The target was an endonuclease, or one domain of it: MNLGEIYETLLKYFGGQYWWPGETKFEIIVGAILTQQTSWRNVEKAIQNLKKENMLNEVSLHKATVKKIEKTIKPSGFYKIKTKRLKNFLNFVFKKYDGNLEKFFNLPKEQLRKELLSINGVGKETADSMILYAAEKPIFVVDAYTHRIFNRIGIINWDDYEKTRIFFEEELEENIEMFKEFHALIVQLGKNICKPKPKCNICPLNIRCKYAISINNST

The starting design was a 68-residue minibinder: MRNLTPEQRALIEEMKRYFRQARNYEEFIELGNSEEGEALAERYARVFGGPPSFEFFQDYAGLDFDDQ

Predicted structure:
């Protein structure tokens, strides 16, 4: 079973996910930082607080005090380090691009990625999420669900981020909307079915999954 | 967890010990908001080259509670 077949199976089973929710590119970028280490539900509350305080824009968030940001995003959890990460991102954009987020995110993909990764608090998953969803450039976003699921299926036997990203990009046709949907479908599968204690009996991939076959043969 | 350095392994074990105190998602968030929880997450980002995902806590810290 190749990656394209897995994508179509998951899409048929779960339906379209239509990620990432956000009214603006800046909201998507802030959301990508705020979702670090927590679930999206907590991020939504923090985003609404930022909107209520008129802080969900480059200038206002950059100028806001650390204490104000911490209070406003507290529902997202890990709020002191997330405040530091938000400030690091904005300081970079203002210092190098005079606050012009559009200019920054219109860089060629490889240069954009290099610069995002240079920002303390922006790791590979966060950077690639910003590139795929906010910059709308083709890059595959890898997360812990990706590694858990595809190691269990037996298609990969590693957990290196870059090796996984390149494998997916080489095996799939380059399609931004499919990359967004596949990432979201992988999260759906990992969150609801292929959990740490997996519900293999209801998994749409169970017939061809190495892990599911191995536990069934034990009965 | 192949190819982990001794420092990476030790940090994962520290995070497991600390965050396994949580009995539900709300307690996990409270632990993350503490000085110790914040320091562990920052050390993870330095040692692993980026912040941990929530899925990391599910997979490695044994926090198997769904969204509340």
């Amino acid at each position: 079973m190749n990656l394209g077949e897995i994508y179509e199976t998951l899409l048929k089973y779960f339906g379209g996910q239509y990620w990432w929710p956000g009214e603006t590119k800046f909201e998507i970028i802030v959301g990508a930082i705020l979702t670090q280490q927590t679930s999206w539900r907590n991020v939504e509350k923090a985003i609404q607080n930022l909107k209520k305080e008129n802080m969900l824009n480059e200038v206002s968030l950059h100028k806001a005090t650390v204490k104000k940001i911490e209070k406003t995003i507290k529902p997202s959890g890990f709020y002191k380090i997330k405040t530091k990460r938000l400030k690091n991102f904005l300081n970079f954009v203002f210092k190098k691009y005079d606050g012009n987020l559009e200019k920054f995110f219109n860089l060629p993909k490889e240069q954009l990625r290099k610069e995002l990764l240079s920002i303390n608090g922006v790791g590979k998953e966060t950077a690639d999420s910003m590139i795929l969803y906010a910059a709308e450039k083709p890059i595959f976003v890898v997360d812990a669900y990706t590694h858990r699921i595809f190691n269990r299926i037996g298609i990969i036997n590693w957990d290196d981020y870059e090796k996984t990203r390149i494998f997916f990009e080489e095996e799939l046709e380059e399609n931004i909307e499919m990359f967004k949907e596949f990432h979201a479908l992988i999260v759906q599968l990992g969150k609801n079915i292929c959990k740490p204690k997996p519900k293999c009996n209801i998994c749409p991939l169970n017939i061809r999954c190495k892990y599911a076959i191995s536990i069934n043969n034990s009965t | 967890m192949r190819n982990l350095t001794p420092e990476q392994r030790a940090l994962i074990e520290e995070m497991k010990r600390y965050f396994r105190q949580a009995r539900n998602y709300e307690e996990f968030i409270e632990l993350g908001n503490s000085e110790e929880g914040e320091a562990l997450a920052e050390r993870y980002a330095r040692v692993f080259g980026g912040p941990p995902s929530f899925e990391f806590f599910q997979d490695y810290a044994g926090l198997d509670f769904d969204d509340q």

The site included a patch around target F78, whose ring met binder F19, F28, E38 and A41. Binder Y25 reached target S39 and N42, while a binder loop ran past target Q36, Q37 and T38 toward the acidic E125 and D143. All structures and outcomes here were computed predictions, not measurements.

## Trial 1: positions 29 and 64

The mutant carried I to K at position 29 and D to Q at position 64; predicted target binding diminished. In helix 2, lysine traded isoleucine's packing against target T38 and G77 for a hydrogen bond to N42. Loop position 64 had only grazed the target. Lost packing may explain the decline, but neither edit was tested alone.

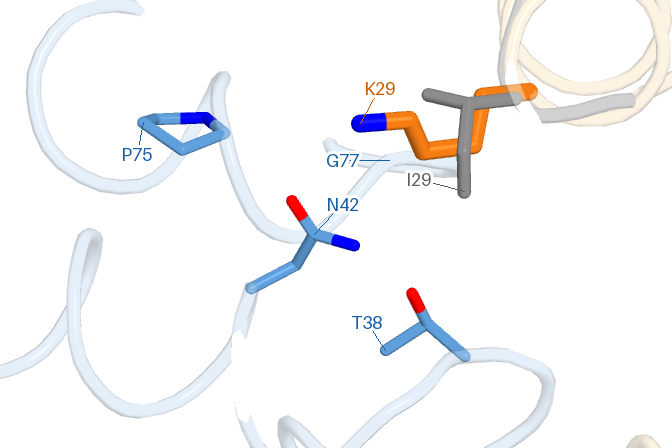
I to K at position 29, with the old side chain gray, the new one orange, and target T38, N42 and G77 blue. Dashes in these pictures mark polar contacts in a single prediction; a bond that most other predictions lack is treated as absent in the text.

## Trial 2: positions 35 and 55

The predicted effect of E to D at position 35 and E to R at position 55 was favorable. In helix 3, D35 gained a salt bridge to target K80. In the loop, glutamate had faced the like charges of target E125 and D143, whereas arginine formed salt bridges with them. Either edit could have helped, and both entered the current lead.

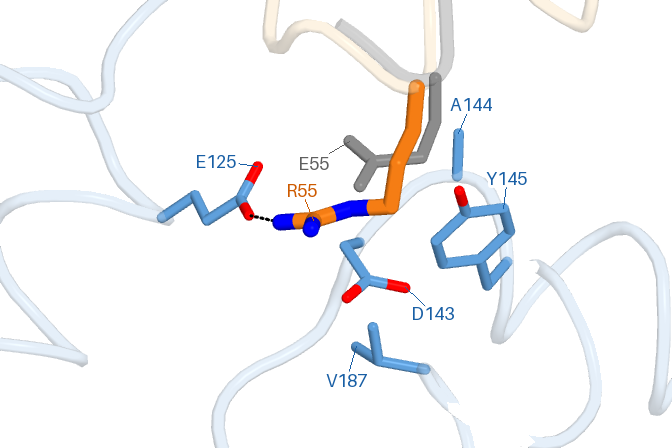
E to R at position 55, with target E125, D143 and Y145.

## Trial 3: position 32

Consider G to A at position 32, which left modelled binding about the same. The added methyl in helix 2 rested against target F78, but binder I29 lost its packing with target T38. Gains and losses may have cancelled, and the edit was not kept.

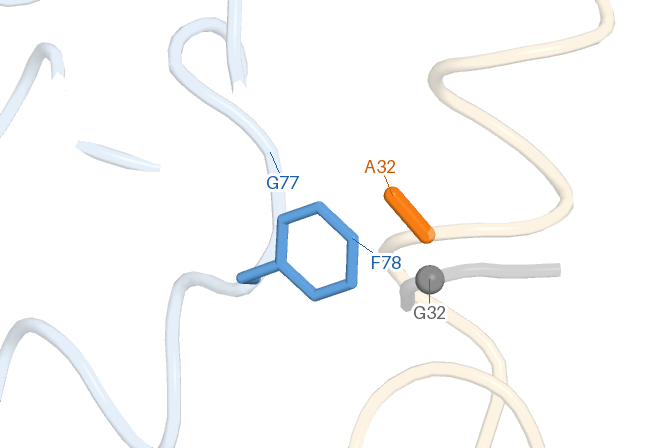
G to A at position 32, with target G77 and F78.

## Trial 4: position 38

E to I at position 38 was expected to lower affinity sharply. This helix 3 glutamate had hydrogen-bonded to the backbone of target Y79, K80 and I81. Isoleucine's side chain cannot do that, and the variant could not be placed reliably, suggesting that an anchor had been removed.

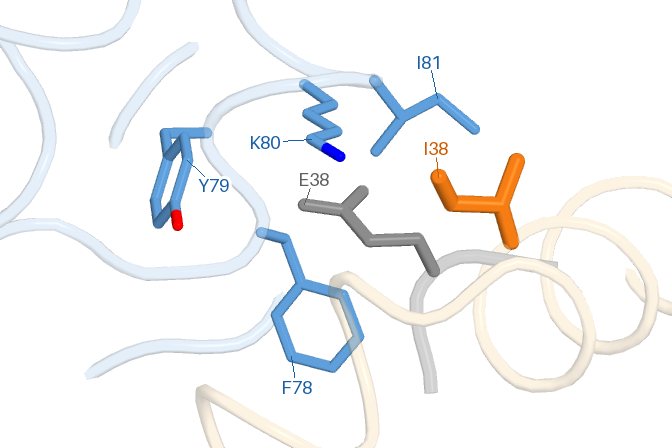
E to I at position 38, with target F78, Y79, K80 and I81.

## Trial 5: position 19

Swapping F to M at position 19 gave a much weaker predicted binder. Methionine still reached target F78 from helix 1, but binder Y25 and I29 lost some packing. The rigid aromatic ring may have supported the surrounding interface better than a flexible chain.

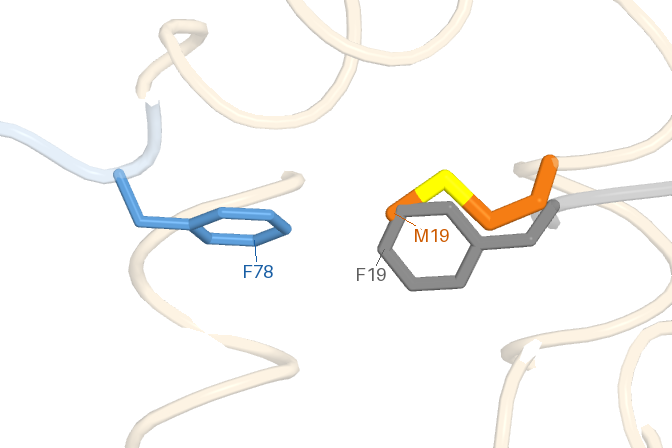
F to M at position 19, with target F78.

## Trial 6: positions 41 and 55

The mutant carried A to S at position 41 and R to N at position 55; predicted binding was roughly preserved. Serine in helix 3 stayed against target F78 and added a hydrogen bond to Q37, while asparagine gave up arginine's salt bridges. Either the edits offset each other or those bridges were dispensable. Neither edit was kept.

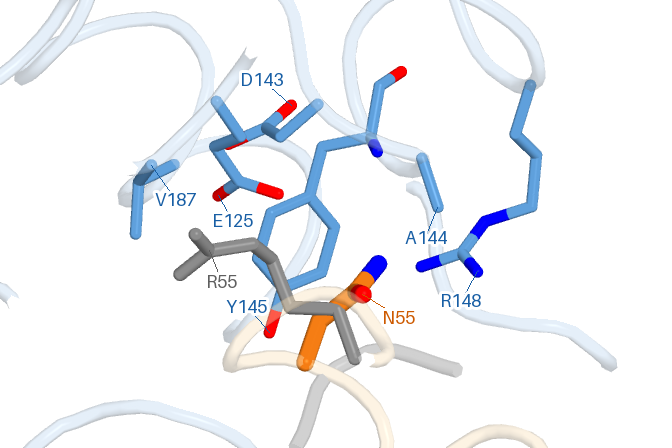
R to N at position 55, with target E125, D143, A144 and Y145.

## Trial 7: position 51

The computed effect of P to H at position 51 on binding was strongly detrimental. Proline had nestled against target Q36 and R85, whereas histidine found no lasting partner. Proline's constrained backbone may also have shaped this loop.

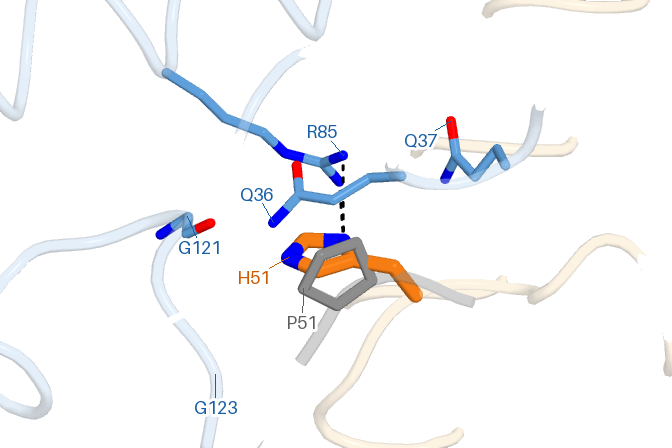
P to H at position 51, with target Q36, Q37 and R85.

## Trial 8: position 49

Take G to T at position 49, which hurt predicted binding. This loop glycine had only brushed target G123, and threonine made no stable contact, so the contacts explained little. A branched residue may have restricted the loop's shape.

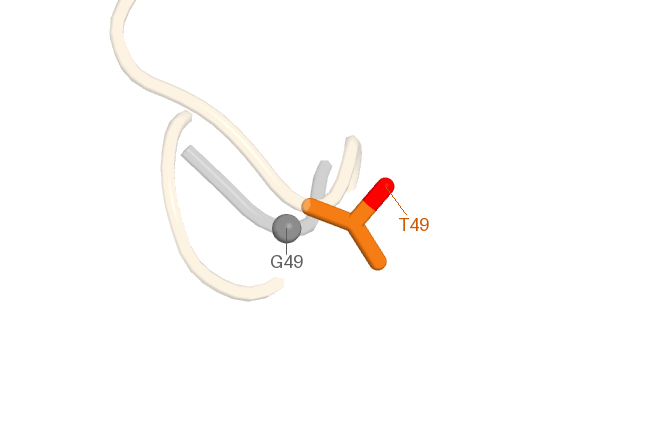
G to T at position 49, with no target residue near enough to draw.

## Trial 9: positions 25 and 55

Y to S at position 25 with R to K at position 55 was expected to lower affinity greatly. Lysine retained the salt bridges to target E125 and D143. Serine in helix 2 lost tyrosine's hydrogen bonds to target S39 and N42, making its short reach the likelier, though unproven, cause.

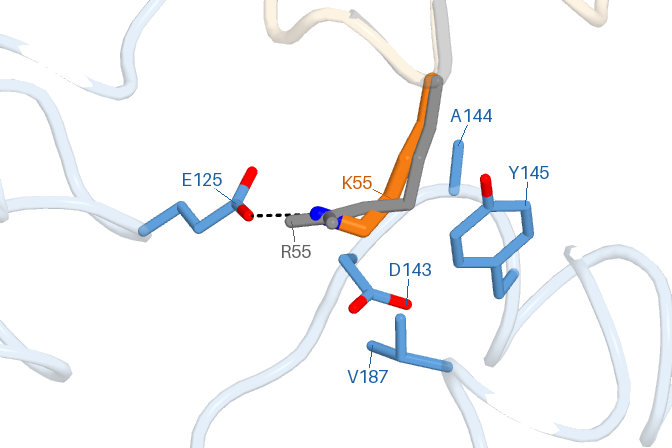
R to K at position 55, with target E125, D143 and Y145.

## Trial 10: position 42

Swapping E to A at position 42 produced a weaker predicted binder. Helix 3 lost its salt bridge to target K84, and alanine scarcely reached target I81. Both the charge and the length of glutamate probably mattered.

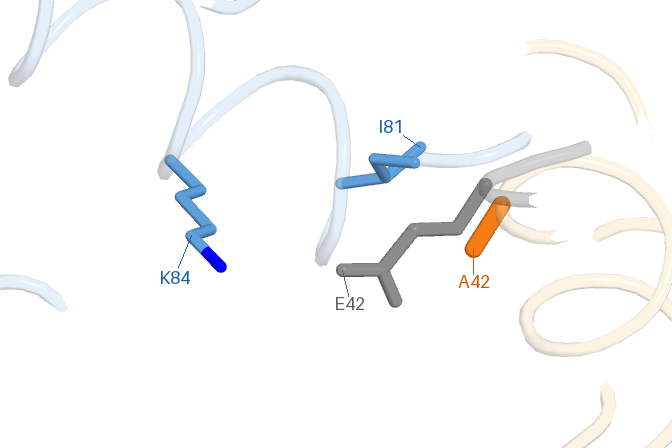
E to A at position 42, with target I81 and K84.

## Trial 11: positions 53, 56 and 67

The mutant carried S to Y at position 53, F to E at position 56 and D to N at position 67; predicted binding was enhanced. Where serine had hardly engaged, the loop tyrosine lay against target D143, A144 and Y161, and its backbone hydrogen-bonded to target Q37. Binder E56 in helix 4 only skimmed the target, and N67 gave up a salt bridge to target K191. Tyrosine's broad surface was a plausible source of the gain, but was not isolated. All three edits joined the current lead.

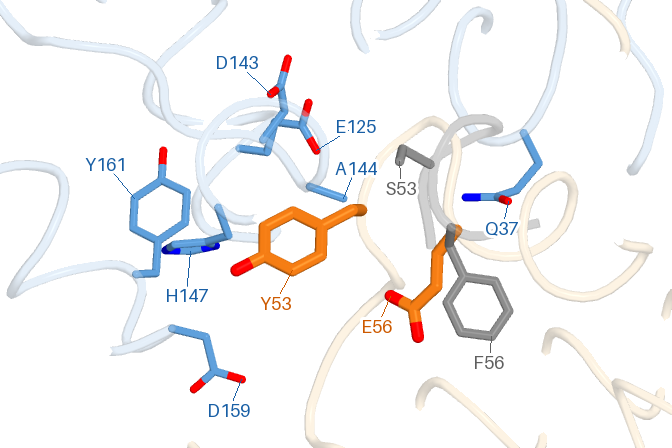
S to Y at position 53 and F to E at position 56, with target Q37, D143, A144 and Y161.

## Trial 12: positions 37 and 58

The predicted effect of G to W at position 37 and Q to T at position 58 was severely detrimental. Binder G37 in helix 3 had lightly touched target F78, and Q58 in helix 4 had grazed target Q37 through S39. No dependable placement emerged. Tryptophan may have been too bulky, although threonine could have contributed.

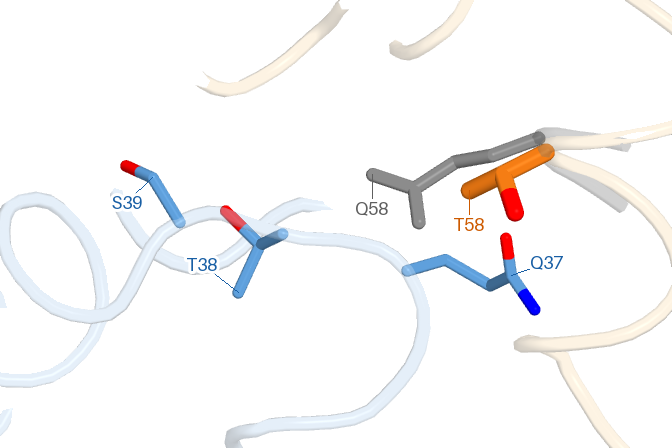
Q to T at position 58, with target Q37, T38 and S39.

## Trial 13: position 55

Now consider R to Q at position 55, which hurt modelled binding badly. In the current lead, arginine had exchanged its salt bridges for hydrogen bonds to target T35 and the T38 backbone. Glutamine lost these while staying against target Y145. Asparagine had been tolerated in an earlier design alongside another edit, so arginine's value probably depended on its surroundings.

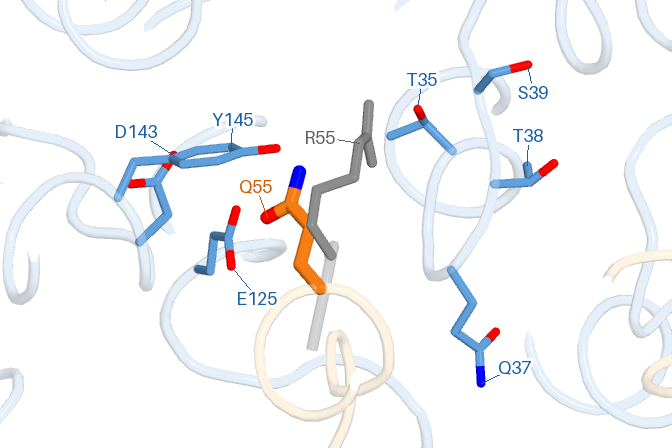
R to Q at position 55, with target T35, T38 and Y145.

## Trial 14: positions 33, 38 and 39

Together, N to H at position 33, E to Q at position 38 and A to R at position 39 were expected to lower affinity steeply. Binder N33 and E38 had bonded to the target backbone from F78 to I81, while A39 had no regular partner. The variant's placement was uncertain. Disturbing those bonds would fit trial 4, but no single edit could be blamed.

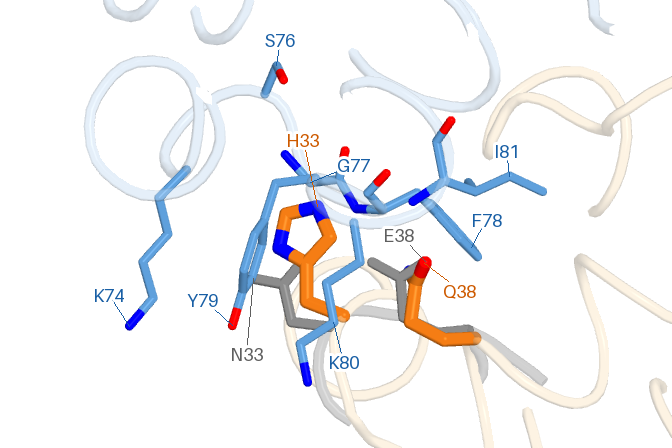
E to Q at position 38 and N to H at position 33, laid onto the earlier design's pose, with target F78 through I81.

## Trial 15: positions 37, 56 and 57

Swapping G to W at position 37, E to V at position 56 and F to L at position 57 gave a far weaker predicted binder. Binder F57 in helix 4 had leaned on target Q37 and F78, while the other two positions made only light contact. As in trial 12, a design with W37 could not be confidently placed, hinting at crowding, though losing the F57 ring may also have mattered.

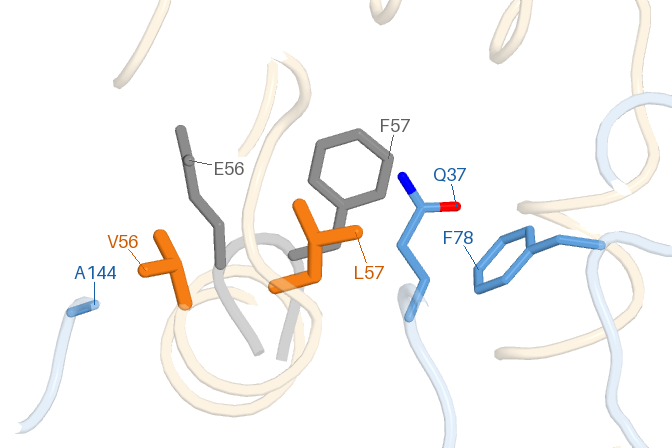
F to L at position 57 and E to V at position 56, with target Q37, F78 and A144.

## Trial 16: position 25

The mutant carried Y to N at position 25; computed binding was enhanced. Tyrosine's hydrogen bonds to target T38 and S39 gave way to bonding with N42. Nearby, binder I29 settled against target N42, and binder N33 gained contacts with target K74 and G77. Asparagine may have let helix 2 seat better while making a bond that serine had missed. This became the current lead.

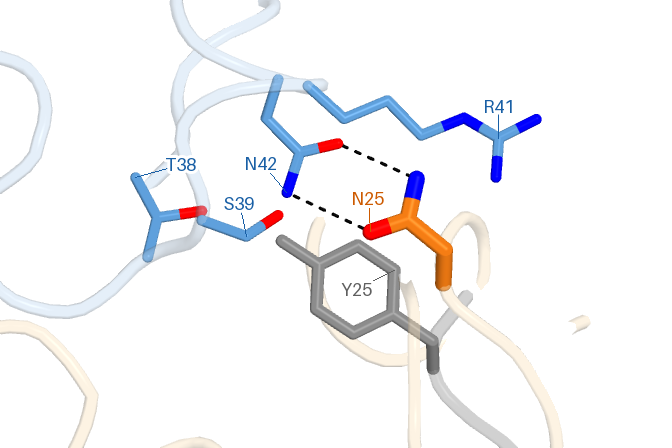
Y to N at position 25, with target T38, S39 and N42.

## Trial 17: positions 32, 52 and 60

The predicted effect of G to A at position 32, P to S at position 52 and Y to E at position 60 was highly detrimental. Alanine met target F78, serine hydrogen-bonded to target E125 and A144, and glutamate touched target P196. However, the binder shifted, and its F28 and A41 lost packing with target F78 and I81, respectively. The alanine edit alone had been neutral earlier, which cast suspicion on the others.

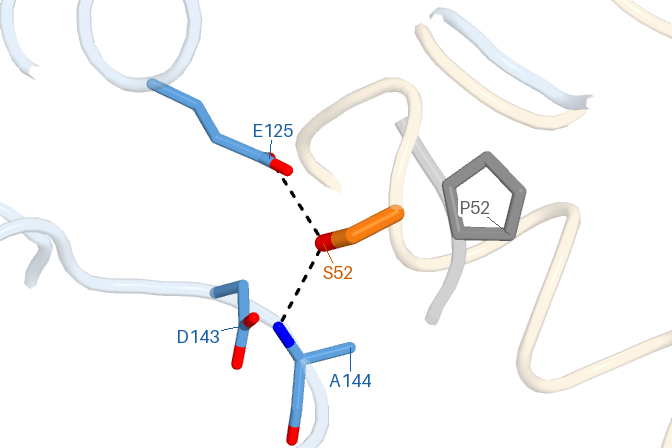
P to S at position 52, with the old binder laid onto the new pose beside target E125, D143 and A144.

## Trial 18: positions 50 and 52

Take G to S at position 50 with P to S at position 52, which greatly hurt predicted binding. Both loop serines hydrogen-bonded to target E125, but proline's contact with target Q37 disappeared, and binder F28 and A41 lost the same packing as before. The repeat suggested that P52 maintained a loop shape worth more than the added bonds, although it was never edited alone.

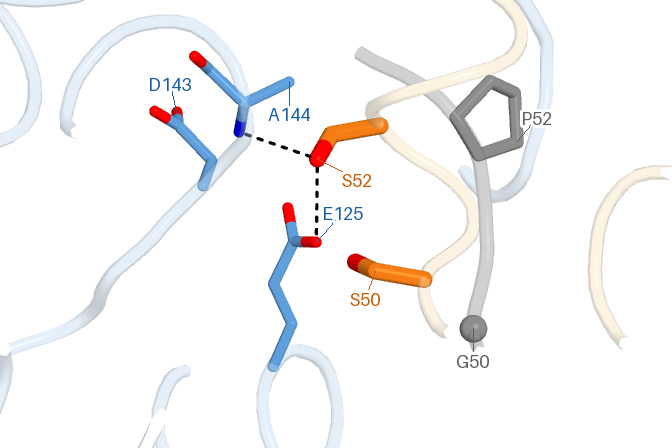
P to S at position 52 and G to S at position 50, with the old binder laid onto the new pose beside target E125, D143 and A144.

## The overall best design

The lead from trial 16 was best, with a confidently modelled interface and far better predicted binding than the start. Its edits gave it N25, D35, Y53, R55, E56 and N67.

Its sequence was: MRNLTPEQRALIEEMKRYFRQARNNEEFIELGNSDEGEALAERYARVFGGPPYFREFQDYAGLDFDNQ

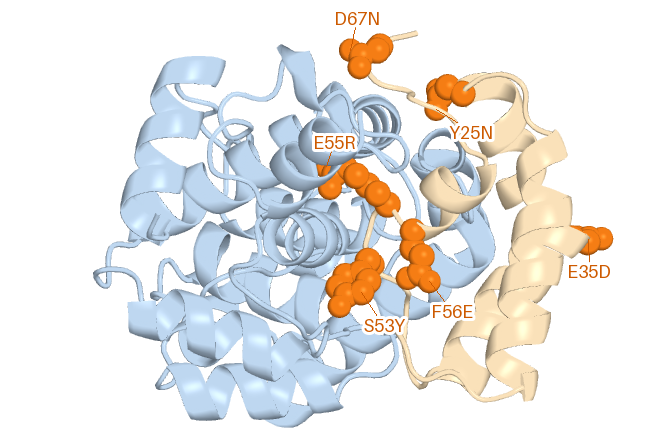
The whole final complex, with the target pale blue, the binder pale orange, and side chains that differ from the start as orange spheres.

The predictions favored a binder that surrounded target F78 with aromatic side chains at positions 19, 28 and 57, and gripped the adjacent backbone with N33 and E38. Of these, F19 and E38 had support from single edits. Acidic binder residues suited the nearby lysines, with E42 facing target K84 and, less certainly, D35 facing target K80. At position 25, a compact amide that reached target N42 was preferred.

In the binder loop, the predictions favored glycine at 49, proline at 51 and probably 52, and the design with tyrosine at 53. Binder F54, never edited, lay against target W20, Q36 and their neighbors in the final complex. Arginine was preferred to glutamine at 55, though its partners changed and it ended against target Y145, near the like charge of K191.

The predictions argued against a hydrophobic replacement for E38, trimming E42 to alanine, and probably bulk at position 37. They also cautioned against trading loop prolines for polar residues, since new hydrogen bonds did not appear to repay the packing lost elsewhere.